A tyrosine sits at the centre of this binding site, on a strand flanked by helices. It belongs to the target, an archaeal addiction module toxin of the RelE/StbE family.

Target sequence: MSRPLDSVRREYASTTEFERQFKKLTKKDRALRDRLLRKINQILSDPEIGEPKSHALRHIRGSHVDPYVIVYVFNGNTITFIYVDHHDATYKKAPYILAKYRL

Starting minibinder, 79 residues: NRKELKAVYISDNKKLLKKYFSKLLANEGDVEDFVKEASEELEKIGYRLIYLGDSIHIVPEEEYEKVKKEVEEAYKASQ

A model of the two together, with the target as the first chain:
Amino acid sequence: MSRPLDSVRREYASTTEFERQFKKLTKKDRALRDRLLRKINQILSDPEIGEPKSHALRHIRGSHVDPYVIVYVFNGNTITFIYVDHHDATYKKAPYILAKYRL
Amino acid sequence: NRKELKAVYISDNKKLLKKYFSKLLANEGDVEDFVKEASEELEKIGYRLIYLGDSIHIVPEEEYEKVKKEVEEAYKASQ
Repeated sequence: MSRPLDSVRREYASTTEFERQFKKLTKKDRALRDRLLRKINQILSDPEIGEPKSHALRHIRGSHVDPYVIVYVFNGNTITFIYVDHHDATYKKAPYILAKYRL
Repeated sequence: NRKELKAVYISDNKKLLKKYFSKLLANEGDVEDFVKEASEELEKIGYRLIYLGDSIHIVPEEEYEKVKKEVEEAYKASQ
């Protein structure tokens, strides 16, 4: 049994907008917090589980925690959590957040 | 007026990644208290935590001095 090589380090980041929205949605809802954290952990383990989006939103993926969706970017070594909100609100905001951070 | 993107760098230990990234995201208290508690827990299992600027690095003890130097140099270059 060979151990994983230490040649790859992954960068895991979140935008200020994602963190603020996560805290807002979960402030008084522990069950939602647990559901969102479980999905975040799934994404951290396997970032390809999110549904890839249109060509115009390259590298963006969405993963659902009803009624919300978490959107993130996965570019090989980097997972960046972009935003979380209801479906339409998230995809409306995501392009502006991507532009802000040059993602 | 805009905050920089926060980053967490963890060597390839997926259990630690899941535990501490989730705890940081869910942290409602002072980040310095989080860092102190996490550092104490990590030291018991041979890991060190480096907190500087908006980044957290969790590394095996044997990599601590190397990574600390790299993080400090990158931070100075970004100011």

Every structure and every effect on binding described here is computed, not measured.

That tyrosine is target Y12. At the start, the binder's first strand pairs with the backbone of target Y12 and S14, while its first helix sets F21 against target Y12, I40, L44 and F81. Each mutant is made from the running best, initially the starting design, and all substitutions are in the binder.

What is your verdict on Y9F: tighter, looser or the same predicted binding?

Prediction: Much tighter. On the binder's strand, Y9 lies against target E11, whereas F9 makes a backbone hydrogen bond with target Y12, taking over from binder V8. Binder V8 now meets target A13, and binder I10 meets target R9 and E11. Removing the hydroxyl may let the strands settle together more comfortably. Y9F is carried forward.

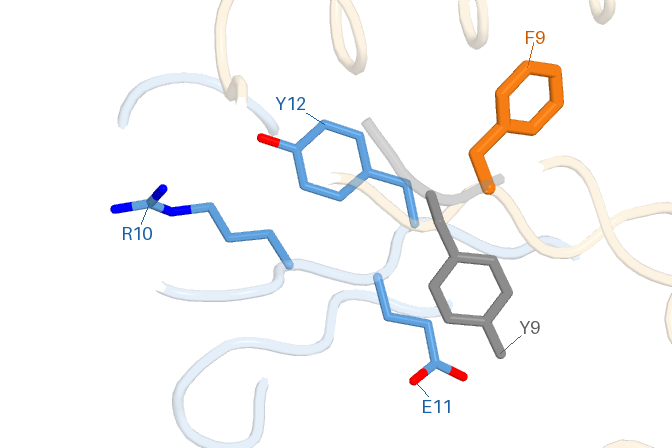
Y9F, with the old side chain gray, the new one orange, and target R10, E11 and Y12 blue. Dashes in these pictures mark polar contacts in a single prediction; the text goes by what most predictions agree on, which may be fewer bonds.

How would you describe the impact of I10W with E28Y on modelled binding?

Prediction: Strongly negative, most likely. On the strand, W10 keeps target R9 but exchanges target E11 for L5. Loop position 28, previously without a stable partner, reaches target F22, K23 and T26. However, the binder shifts and its K6 loses the backbone bond to target S14. Disturbed pairing may outweigh the new contacts, though neither substitution can be singled out.

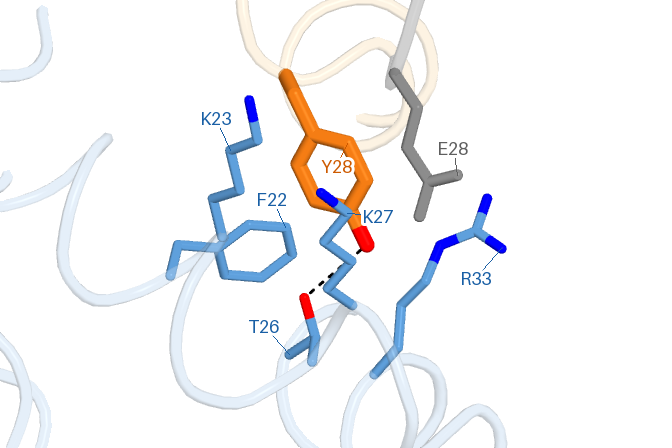
E28Y near target F22, K23 and T26, with the old binder laid onto the new pose.

Do S22L and L24Y give this binder better predicted affinity than the running best has?

Prediction: Yes, far better affinity. Both lie in the binder's first helix. S22 hydrogen-bonds to target N41, while L22 nestles against target I40, N41 and L44. L24 has no lasting contact, while Y24 rests on target E19 and hydrogen-bonds to it. Covering nonpolar surface and adding a polar bond could both help, and the pair is carried forward.

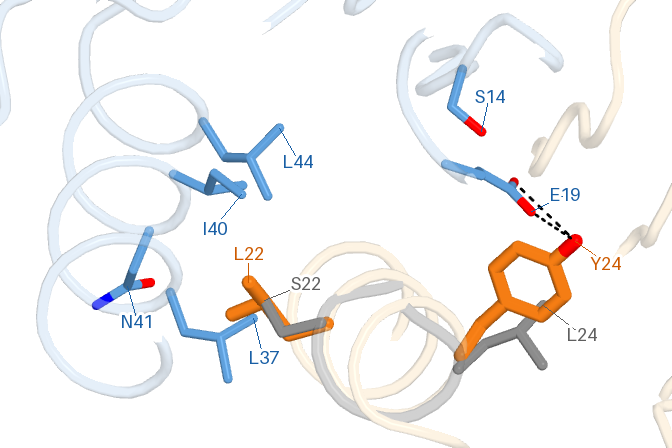
S22L and L24Y with target E19, I40, N41 and L44.

Would the binder be expected to bind better or worse after A7V and K18Y?

Prediction: Much worse, apparently. Strand residue A7 shares a backbone bond with target S14, but V7 only grazes that stretch. In the helix, Y18 retains target L44 and S45 but gives up lysine's hydrogen bond and packing with target N41. Either loss could matter, and the pair is dropped.

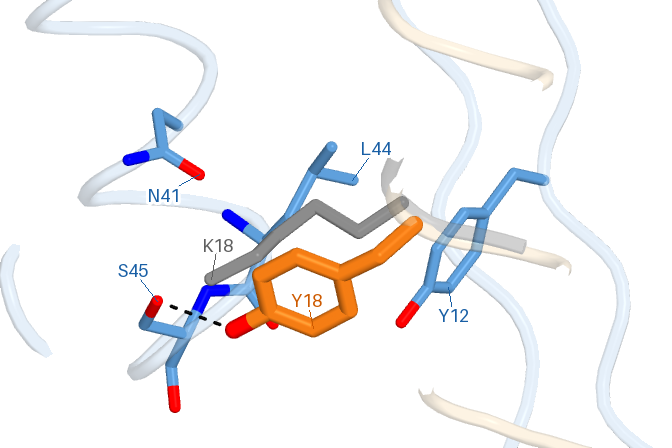
K18Y beside target N41, L44 and S45.

Give a verdict on F9Y: is modelled binding tighter, looser or the same?

Prediction: Looser. Restoring tyrosine preserves the backbone bond to target Y12 this time, and the only loss is a like-charge approach between binder K14 and target R10. These contacts do not explain the decline, but phenylalanine now leads tyrosine in two backgrounds, and it stays.

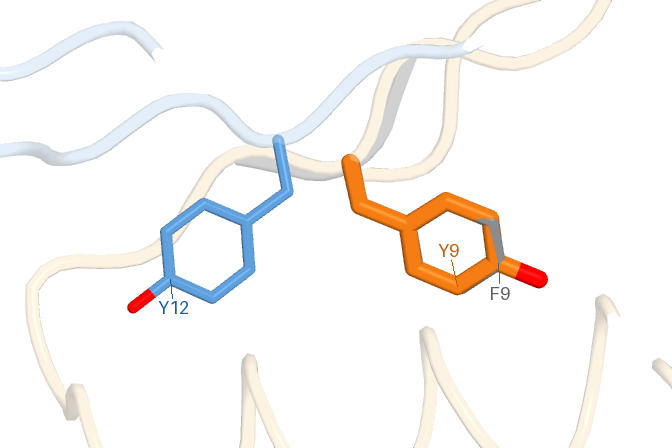
F9Y next to target Y12.

What impact would you expect E4G to have on binding?

Prediction: Negligible, most likely. The loop glutamate only brushes target Y101, and glycine similarly skims target T16 and Y101, so there seems little to lose. A salt bridge appears between binder R2 and target E11 without evident benefit. The running best is unchanged.

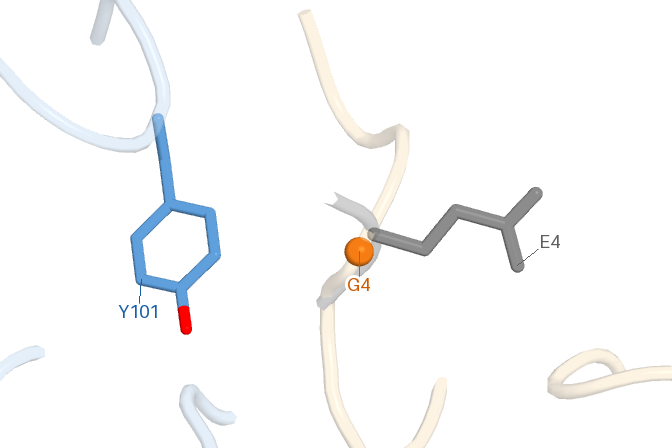
E4G near target Y101.

Does A7V alone give better computed affinity than the running best has?

Prediction: No, about equal affinity. Valine again trades the backbone bond with target S14 for glancing contact with target Y12, A13 and S14. Since this is tolerated, the earlier large decline points to K18Y, alone or in combination with valine. The binder keeps A7.

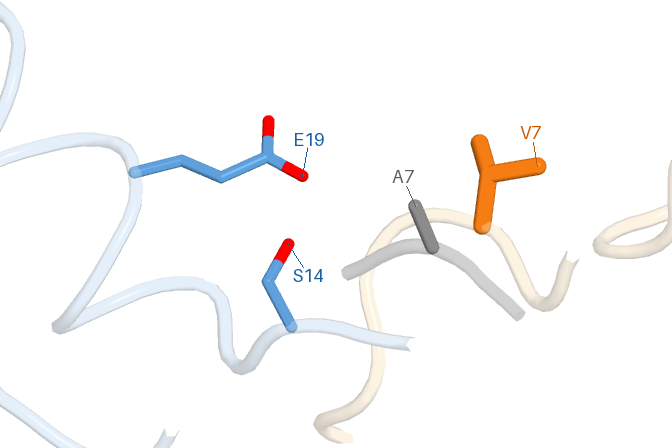
A7V with target S14 and E19.

Is the binder predicted to bind better or worse after K6G and I10R?

Prediction: Neither, it should be similar. On the strand, G6 keeps the backbone bond to target S14 but loses lysine's packing against target T15, T16 and E19. R10 in the binder preserves isoleucine's contacts and forms a salt bridge with target E11, while approaching the positive target R9. Gains and costs may cancel, and neither substitution is kept.

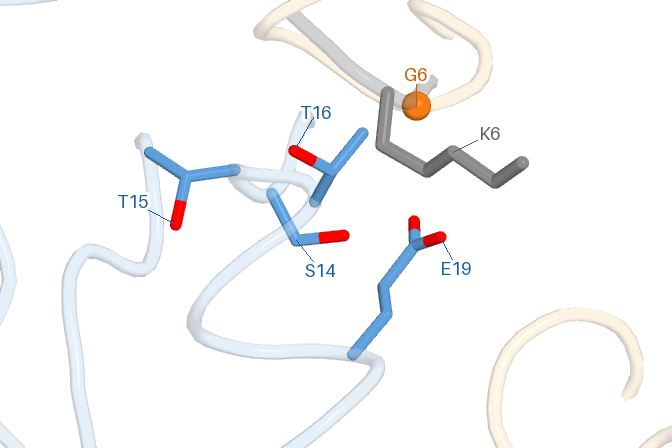
K6G beside target S14, T15, T16 and E19.

Your verdict on L17I with F21I: tighter, looser or the same computed binding?

Prediction: Much looser. Helix position 17 still touches target R10 and Y12. At position 21, isoleucine retains target Y12 and L44 but misses A13 and F81, both of which phenylalanine reaches. Binder A7 also loses its backbone bond. An underfilled hydrophobic patch is a plausible cause, although the two substitutions are not tested separately.

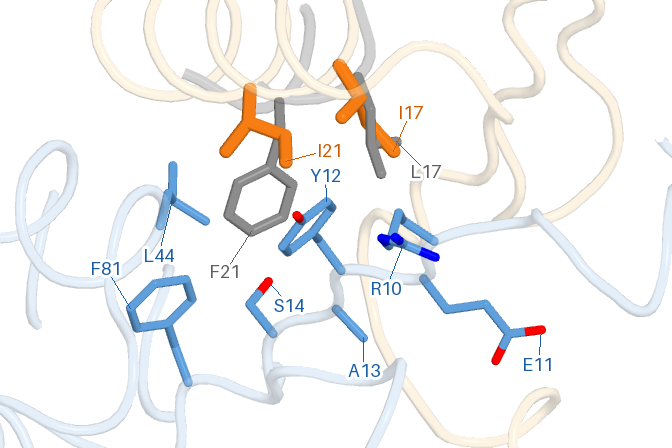
F21I and L17I among target R10, Y12, A13, L44 and F81.

How would you describe the predicted impact of S11Q and L17Y on binding?

Prediction: Strongly negative, most likely. Binder S11 pairs with the backbone of target R10, whereas Q11 merely skims target R9. In the helix, Y17 keeps target Y12 but loses leucine's contact with target R10. The bond from binder A7 to target S14 also disappears, suggesting that the added bulk loosens the strand pairing. Both substitutions are set aside.

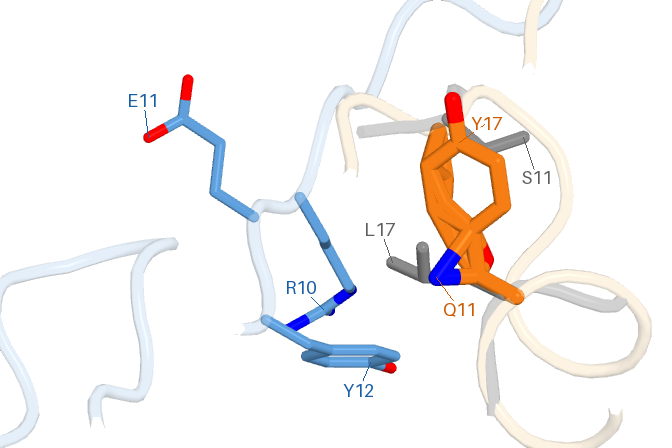
L17Y and S11Q with target R10, E11 and Y12.

Do E4G and D54N together give better modelled affinity than the running best has?

Prediction: Yes, better affinity. G4 again brushes target T16 and Y101, and binder R2 again bridges to target E11. Loop position 54 makes no persistent target contact as either aspartate or asparagine. Because E4G alone changes little, removing the charge at 54 seems to matter, by itself or with glycine, though the contacts do not show why. Both are carried forward.

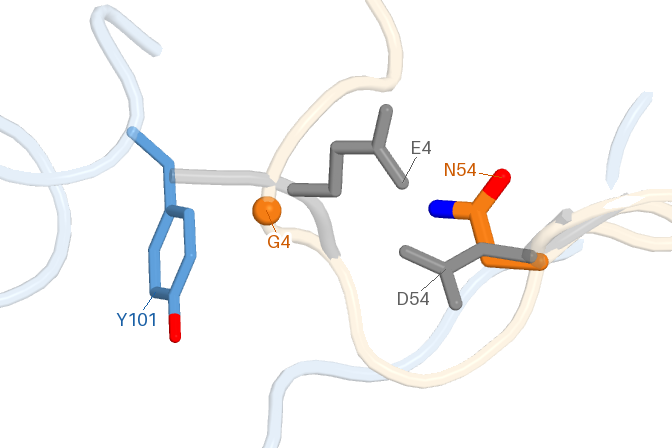
E4G and D54N, shown with target Y101.

Would you expect the binder to bind better or worse after V8I?

Prediction: Neither, it should be similar. The slightly longer strand residue keeps target A13 and adds target E11. Elsewhere, binder E63 gains a salt bridge with target R3, while binder L5 leaves target T15 and Y101. The exchange looks even, and valine stays.

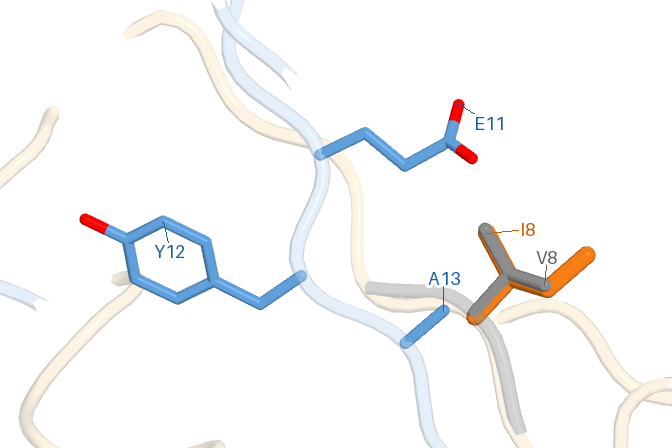
V8I beside target E11, Y12 and A13.

Give a verdict on F9Q with D12Y: tighter, looser or the same predicted binding?

Prediction: Much looser. Q9 touches and hydrogen-bonds to target E11 but lacks phenylalanine's backbone bond with target Y12. In the following loop, position 12 moves from target S7 to target V8 and R9. Binder V8 also loses target A13. Poorer strand pairing may be responsible, but either substitution could contribute.

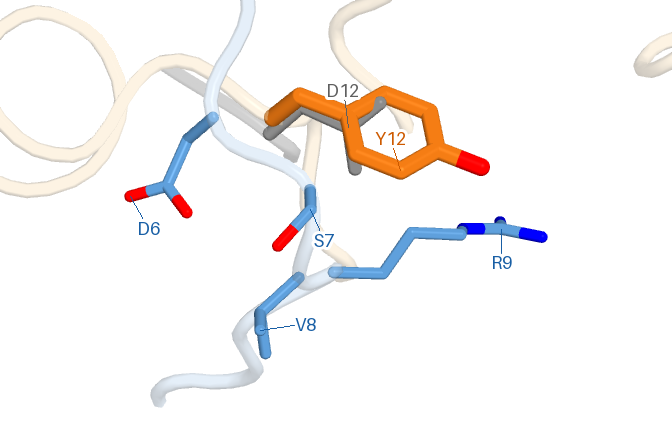
D12Y near target D6, S7, V8 and R9.

How would you rate the impact of F9H and L17F on computed binding?

Prediction: Strongly negative, most likely. The backbone of position 9 switches from target Y12 to R10, and F17 keeps only target Y12 of leucine's two partners. The binder shifts, its K6 leaving target T15 and T16 and its R2 losing the salt bridge. Together the substitutions appear to pull the strands out of register.

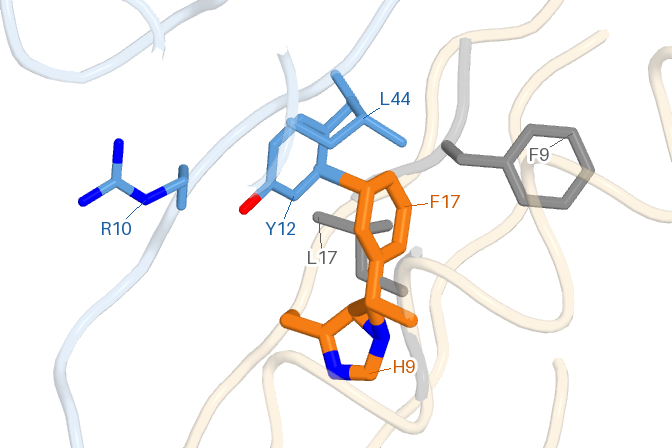
F9H and L17F with target R10, Y12 and L44, the old binder laid onto the new pose.

Do K6R and Y24K give this binder better predicted affinity than the running best has?

Prediction: No, poorer affinity. On the strand, R6 gains a salt bridge with target E19 but loses target T15. On the helix, K24 scarcely reaches target E19, where tyrosine offers both packing and a hydrogen bond. Extra positive charge near this glutamate seems not to repay those losses, though the individual effects are unresolved.

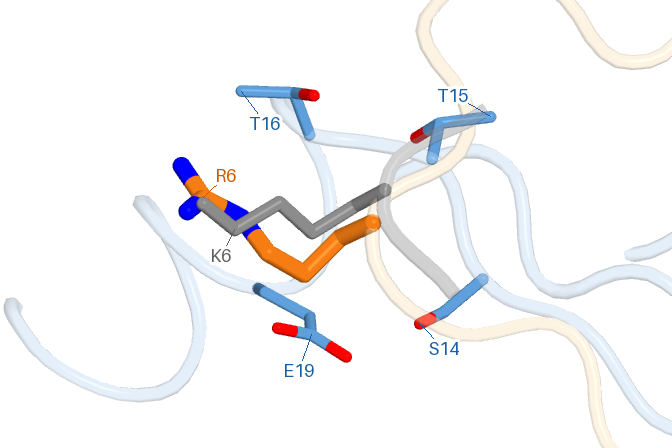
K6R with target S14, T15, T16 and E19.

Would modelled binding be better or worse after L22F?

Prediction: Neither, it should be similar. The helix residue keeps target N41 and L44 while exchanging target I40 for L37. Binder A26 also reaches target L37, but binder K18 stops packing against target N41. The ring seems to redistribute contact without improving it, so leucine remains.

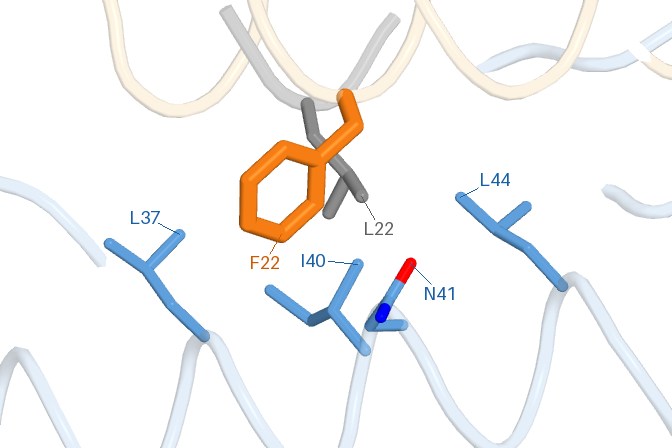
L22F among target L37, I40, N41 and L44.

What is your verdict on F21W with A26Y: tighter, looser or the same expected binding?

Prediction: Much looser. W21 touches the same target residues as phenylalanine. Further along the helix, Y26 lies against target R33 and L37, replacing alanine's backbone hydrogen bond to R33. Meanwhile binder K6 loses target T15 and T16, and binder A7 loses target S14. One or both larger rings may lever the strand away.

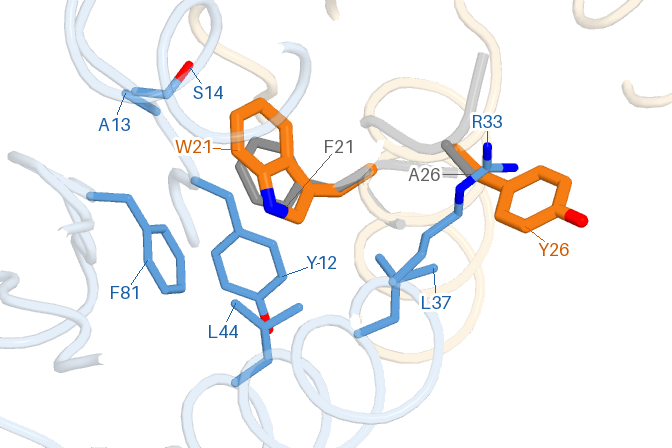
F21W and A26Y with target Y12, A13, R33, L37, L44 and F81.

How would you describe the impact of L22Y on predicted binding?

Prediction: Negligible, most likely. Tyrosine keeps target N41 and picks up target L37 in place of I40 and L44. Binder K18 loses its contacts with target N41, while binder A26 gains target L37 and binder N13 gains target P4. This helix position appears to accept several large side chains, and the running best stands.

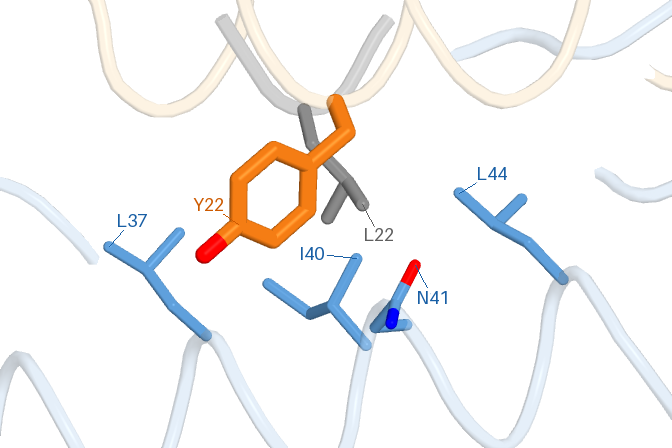
L22Y beside target L37, I40, N41 and L44.

The best design overall carries E4G, Y9F, S22L, L24Y and D54N, and is predicted to bind far better than the start, with a confidently modelled interface.

Final sequence: NRKGLKAVFISDNKKLLKKYFLKYLANEGDVEDFVKEASEELEKIGYRLIYLGNSIHIVPEEEYEKVKKEVEEAYKASQ

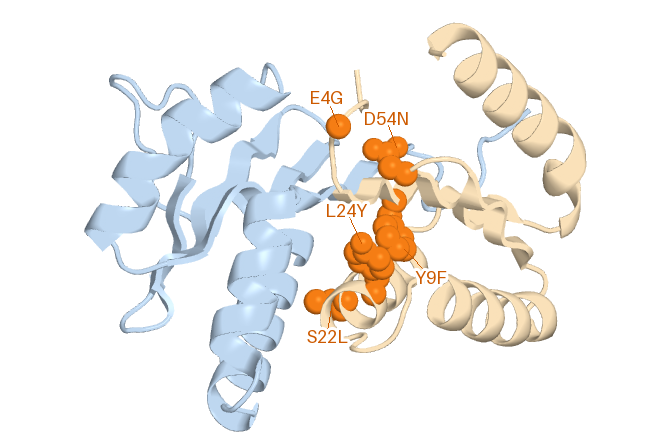
The final complex, with the target pale blue, the binder pale orange, and side chains that differ from the start as orange spheres.

For this target, the predictions favor a binder strand paired along the backbone of target R10, Y12 and S14, with a helix covering the neighbouring hydrophobic surface. On the strand, they prefer phenylalanine to tyrosine at position 9, and mutants with glutamine or histidine there fare poorly. On the helix, they favor L17 against target R10 and Y12, F21 reaching target A13 and F81, and a flexible lysine at 18 beside target N41 and S45. A large side chain at 22, whether leucine, phenylalanine or tyrosine, does well alongside Y24, which hydrogen-bonds to target E19. In the binder's loops, G4 with N54 is favored for reasons the contacts leave open.

The predictions disfavor mutants that change the size of binder F21, put aromatic rings at 17 or 18, or displace the paired strand, although that evidence comes from double substitutions. Extra salt bridges and new ring contacts bring no dependable gain in predicted binding, especially when the strand pairing suffers.